# Nanobody variants against the addiction module toxin RelE

The target is the addiction module toxin RelE from Thermoactinomycetaceae.

Target sequence: MIEKYHPQFRDDLLFIASRLGRKRFQEFLIQLDRAIVQVIRNPYKAARLKYPPLTGFRKKKFFSVARPRKRQRPDLRLIYRYIPEKKTIYFAAVGFRIAQKPRNPHDVYQRAKKRDLSEGIENNSSSN

Starting nanobody (VHH), numbered sequentially along the chain: EVQLVESGGGLVKPGGSLRLSCAASGFYNDFTVLAWFRQAPGKEREFVSAISRGGSTYYADSVKGRFTISRDNAKNSLYLQMNSLRAEDTAVYYCAASWLPGRPVNLNRYLVWGQGTLVTVSS

All structures and binding outcomes described here are computed predictions, not measurements.

## Tyrosine 28 to tryptophan and leucine 107 to histidine

Judged against the starting design, the first baseline, these swaps confer essentially no change in predicted binding. In CDR1, Tyr28 lies against the target's Ala17 and Arg22. Tryptophan also reaches Leu14, Ser18 and Gly21, but binder Phe27 leaves Ser18, perhaps offsetting the gain. Neither residue at 107 makes lasting contact. The baseline stands.

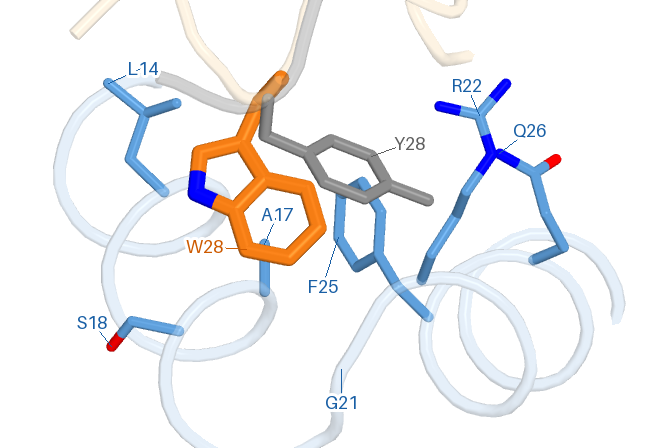
Tyrosine 28 to tryptophan, with the old side chain gray, the new one orange, and target residues including Ala17 and Arg22 blue. Dashes in these pictures mark polar contacts in a single prediction; some don't hold up in repeat predictions, and the text doesn't count them.

## Tyrosine 28 to serine and arginine 109 to tyrosine

This variant is predicted to be a far weaker binder than the baseline and is dropped. It has no reliable pose, so only the old contacts offer clues. Arg109 in CDR3 forms salt bridges with the target's Glu3 and Asp33, which neutral tyrosine cannot replace, while serine removes the ring at 28. Either loss could matter.

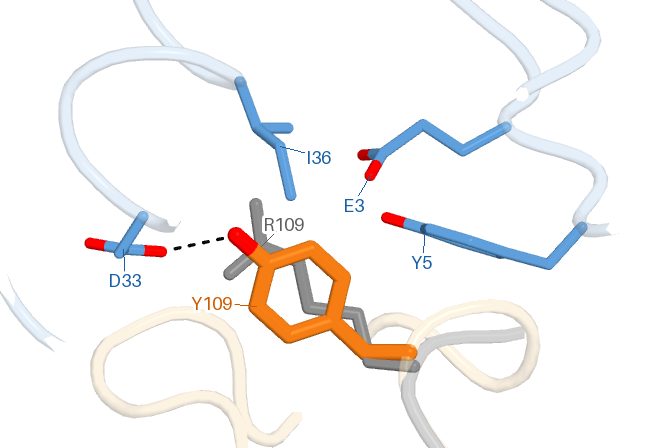
Arginine 109 to tyrosine, with target Glu3, Tyr5, Asp33 and Ile36.

## Aspartate 30 to glutamine and leucine 100 to glycine

Much weaker binding is computed for this pair, which is discarded. The binder cannot be placed with confidence. In the baseline, Asp30 in CDR1 only grazes target Arg22 and Gln26, whereas Leu100 in CDR3 rests on the hydrophobic target residues Tyr5, Leu32 and Ile36. Glycine removes that side chain and loosens the loop, making it the likelier cause.

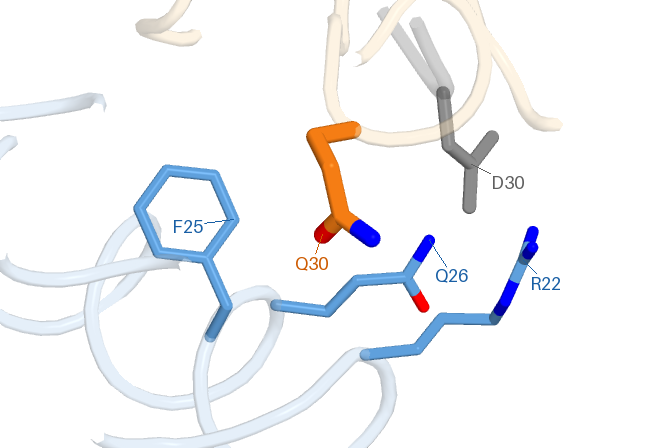
Aspartate 30 to glutamine, beside target Arg22, Phe25 and Gln26.

## Glycine 102 to arginine and leucine 107 to glutamate

The predicted outcome of these CDR3 swaps is an improvement in binding. Where Gly102 has no stable contact, arginine lies against Asp33 and Val37 on a target helix and forms a salt bridge with Asp33. Position 107 still has no steady partner, so the long, positive arginine plausibly explains the gain, although it is not tested alone. Both swaps enter the baseline.

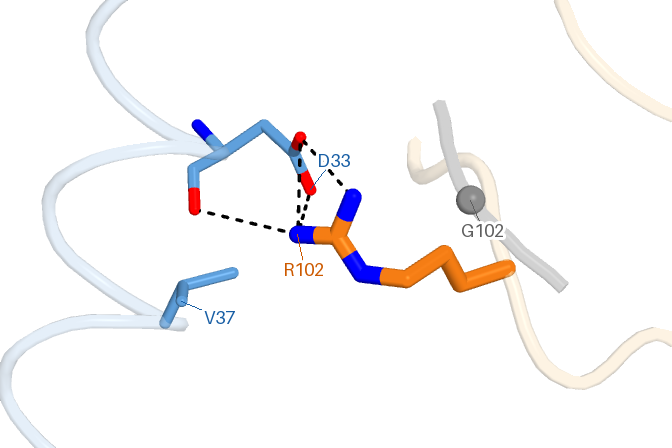
Glycine 102 to arginine, with target Asp33 and Val37.

## Aspartate 30 to alanine, asparagine 108 to tyrosine and valine 112 to alanine

Carrying these swaps, the nanobody is expected to bind far more weakly than the baseline. Position 30 stays marginal. In CDR3, Asn108 lightly meets the target strand from Glu3 to Tyr5, while the bulkier tyrosine settles on Lys4; Ala112 gives up valine's faint contact with target Arg10. These modest changes do not readily explain so large a loss. None of the swaps is kept.

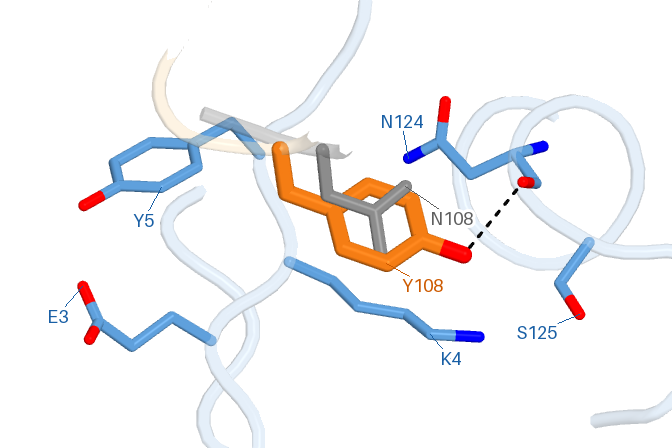
Asparagine 108 to tyrosine, near target Glu3, Lys4 and Tyr5.

## Tyrosine 28 to phenylalanine and tryptophan 99 to phenylalanine

Against the baseline, this pair confers diminished predicted binding and is set aside. In CDR3, Phe99 keeps tryptophan's contacts with target Leu13, Leu14, Phe25 and Leu29. Binder Phe28, however, loses tyrosine's packing against target Ala17, Ser18 and Arg22 and its hydrogen bond to the Ala17 backbone. The contacts point toward position 28 without isolating it.

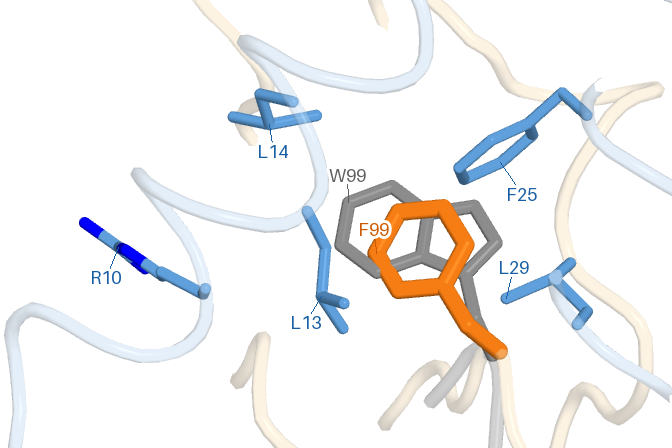
Tryptophan 99 to phenylalanine, among target Leu13, Leu14, Phe25 and Leu29.

## Tyrosine 28 to phenylalanine, tryptophan 99 to phenylalanine and proline 101 to leucine

This variant is modelled as a weaker binder than the baseline, which remains in place. Phe99 again holds its hydrophobic patch, while Phe28 touches only target Ala17 and makes no hydrogen bond. In CDR3, leucine gives up Pro101's contact with target Asp33 and finds no steady replacement, so it offers no evident compensation.

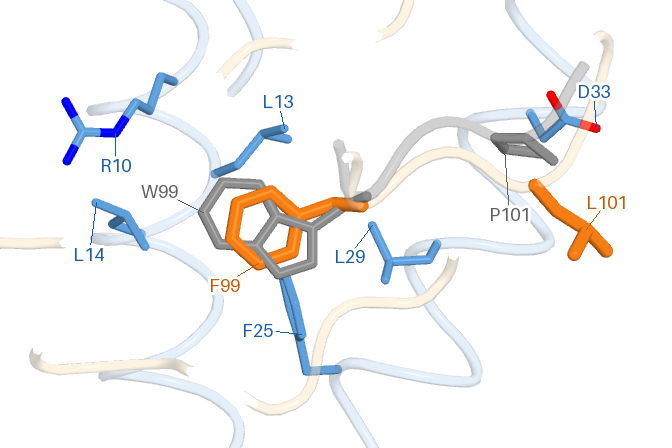
Tryptophan 99 to phenylalanine and proline 101 to leucine, with target Leu13, Phe25, Leu29 and Asp33.

## Tryptophan 99 to aspartate and leucine 100 to isoleucine

Computed binding is far weaker with these swaps, and both are dropped. No dependable pose emerges. Aspartate would put a charge where Trp99 covers target Leu13, Leu14, Phe25 and Leu29, probably a costly burial. Isoleucine, which branches nearer the backbone, may also disturb Leu100's fit against target Tyr5.

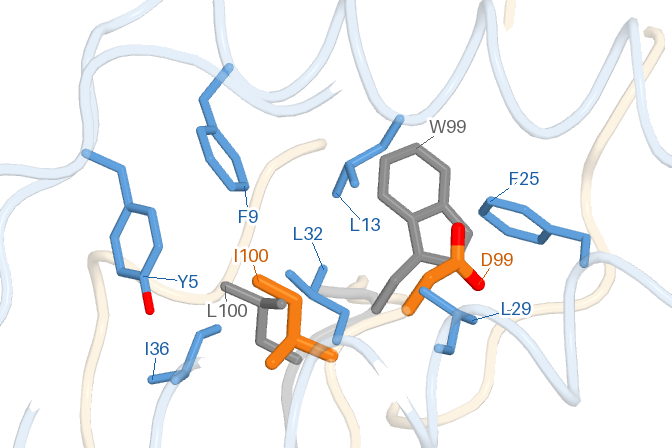
Tryptophan 99 to aspartate and leucine 100 to isoleucine, with target Tyr5, Leu13, Phe25 and Leu29.

## Proline 101 to histidine, arginine 102 to aspartate and leucine 111 to glutamate

The predicted outcome of these CDR3 swaps is a large loss of binding, so the baseline holds. The new pose is too uncertain to interpret. Histidine replaces a proline resting on target Asp33, and aspartate could turn Arg102's attraction to that residue into repulsion. Glutamate brings charge to Leu111's nonpolar contact with target Tyr5. All three may contribute.

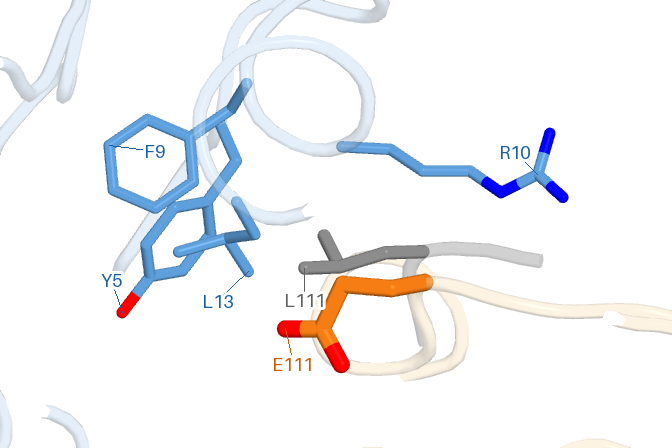
Leucine 111 to glutamate, with target Tyr5, Phe9, Arg10 and Leu13.

## Arginine 103 to methionine and valine 112 to aspartate

With this CDR3 pair, the nanobody is expected to bind more weakly, and neither swap is retained. Asp112 turns valine's glancing contact with target Arg10 into a salt bridge, but Met103 loses arginine's bridge to target Glu3. Binder Val2 and Tyr28 also slip off target Leu14 and Arg22, respectively. A new charge pair thus need not bring a net gain.

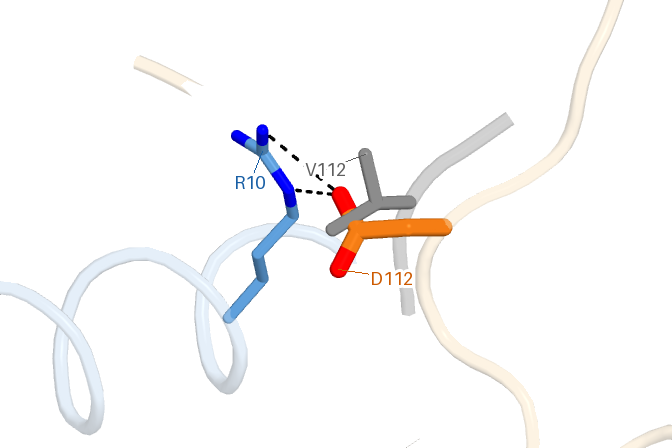
Valine 112 to aspartate, beside target Arg10.

## Proline 101 to serine, arginine 102 to leucine and arginine 103 to asparagine

Relative to the baseline, these swaps confer about the same predicted binding and are not carried forward. The arginines' salt bridges to target Asp33 and Glu3 disappear, as does contact with Val37. However, Ser101 hydrogen bonds to target Asp33, Leu102 still leans on it, and binder Asp30 gains polar bonds to target Arg22 and Gln26. These gains may balance the losses.

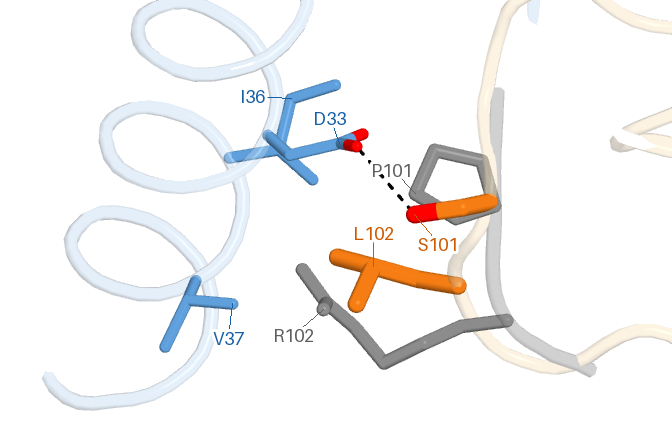
Arginine 102 to leucine and proline 101 to serine, with target Asp33, Ile36 and Val37.

## Aspartate 30 to glutamate and tryptophan 99 to phenylalanine

This variant is predicted to be a stronger binder and becomes the baseline. The longer Glu30 reaches target Phe25, and Phe99 preserves tryptophan's hydrophobic contacts. CDR1 rearranges: Phe27 meets target Leu14 and Ala17, and Asn29 meets target Arg22, while Tyr28 releases target Ala17 and Ser18. Its hydrogen bond to Ala17 therefore seems dispensable here. Since Phe99 also appears in two poorer variants, the accompanying swaps seem to matter.

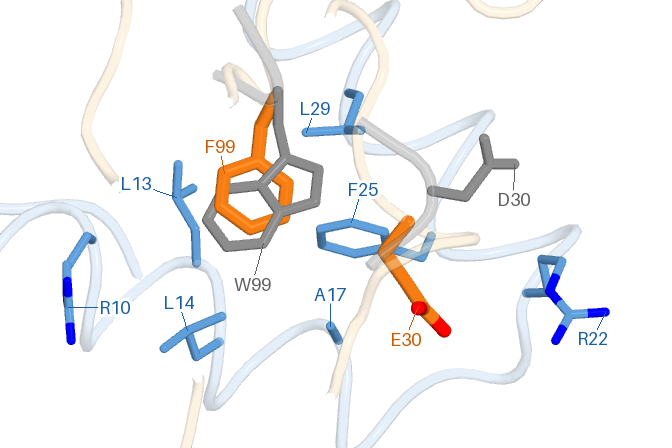
Tryptophan 99 to phenylalanine and aspartate 30 to glutamate, with target Leu13, Leu14, Arg22, Phe25 and Leu29.

## Glutamate 30 to aspartate and leucine 111 to phenylalanine

Weaker binding is computed for this pair, leaving the baseline unchanged. Phe111 adds target Leu13 to leucine's contacts with Tyr5, Phe9 and Arg10. Asp30 stays on target Phe25 and gains a salt bridge to Arg22 and a backbone hydrogen bond to Gln26. These additions do not explain the decline. Binder Arg109 does lose its bridge to target Asp33, possibly because the larger ring shifts CDR3.

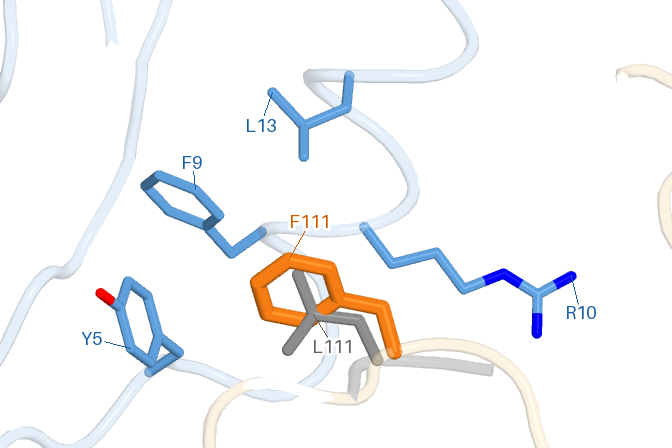
Leucine 111 to phenylalanine, among target Tyr5, Phe9, Arg10 and Leu13.

## Phenylalanine 99 to leucine and arginine 103 to glutamate

The modelled outcome is a large loss of binding, and the pair is discarded. Leu99 keeps target Leu13 and Phe25 but misses Leu14 and Leu29, suggesting that this patch needs a broader side chain. Glu103 replaces a salt bridge to target Glu3 with possible repulsion. Binder Asn29, Glu30 and Leu100 also lose packing contacts.

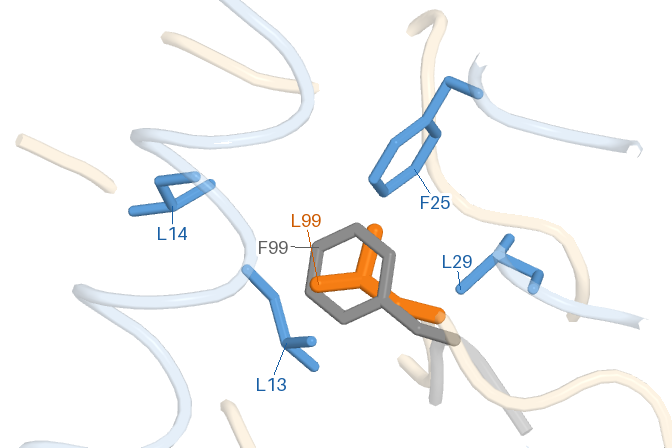
Phenylalanine 99 to leucine, with target Leu13, Leu14, Phe25 and Leu29.

## Asparagine 29 to phenylalanine, glutamate 30 to aspartate and phenylalanine 31 to leucine

Carrying these CDR1 swaps, the nanobody is expected to bind more strongly than the baseline, and all three are kept. Whereas Phe31 has no steady partner, Leu31 nestles against target Arg22, Phe25, Gln26 and Leu29. Asp30 trades contact with target Phe25 for a salt bridge to Arg22, and binder Tyr28 hydrogen bonds to the Arg22 backbone. This refitting appears to outweigh the contacts given up by binder residues 27, 29 and 99, though no single swap can be credited.

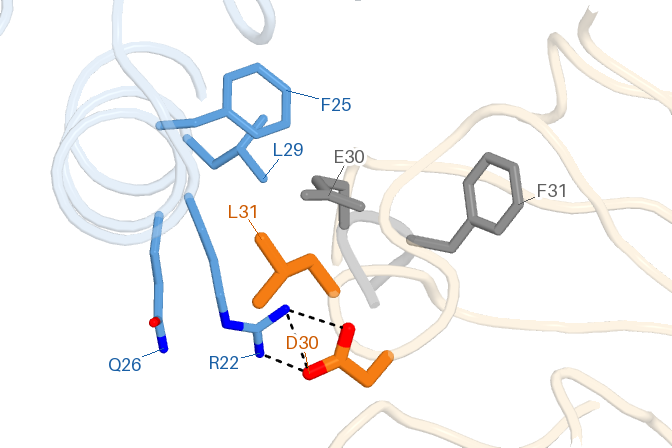
Glutamate 30 to aspartate and phenylalanine 31 to leucine, with the old binder overlaid on the new pose beside target Arg22, Phe25, Gln26 and Leu29.

## What the predictions favor

The last variant is the best overall, with far stronger predicted binding than the start and a confidently modelled interface. It differs from the start in having Phe29, Leu31, Phe99, Arg102 and Glu107.

Final sequence: EVQLVESGGGLVKPGGSLRLSCAASGFYFDLTVLAWFRQAPGKEREFVSAISRGGSTYYADSVKGRFTISRDNAKNSLYLQMNSLRAEDTAVYYCAASFLPRRPVNENRYLVWGQGTLVTVSS

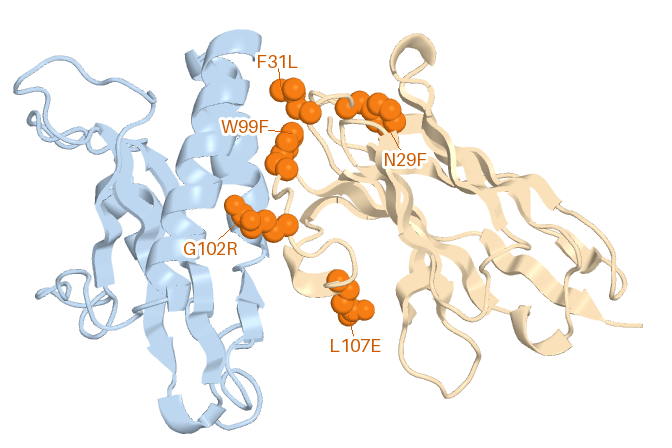
The final complex, with the target pale blue, the binder pale orange and side chains that differ from the start as orange spheres.

The predictions favor a hydrophobic core supplied by CDR3. Binder position 99 suits an aromatic ring against target Leu13, Phe25 and Leu29, and positions 100 and 111 suit leucines beside target Tyr5. CDR1 extends this surface with Tyr28 and Leu31 around target Arg22 and Phe25, while Asp30 complements that arginine's charge.

Around the core, the favored binder presents Arg102 to target Asp33, Arg109 to target Glu3, and Asn108 to the Glu3 backbone. The arginines at 102 and 103 appear replaceable when other polar contacts compensate.

The predictions disfavor variants that shrink 99 to a nonaromatic residue, strip the side chain from 100, put charge at 99 or 111, or place acids at 102 or 103 near the target's own acids. Variants with serine or phenylalanine at 28, tyrosine at 108 or 109, or phenylalanine at 111 also fare worse. Because every variant combines swaps, each of these preferences remains an inference.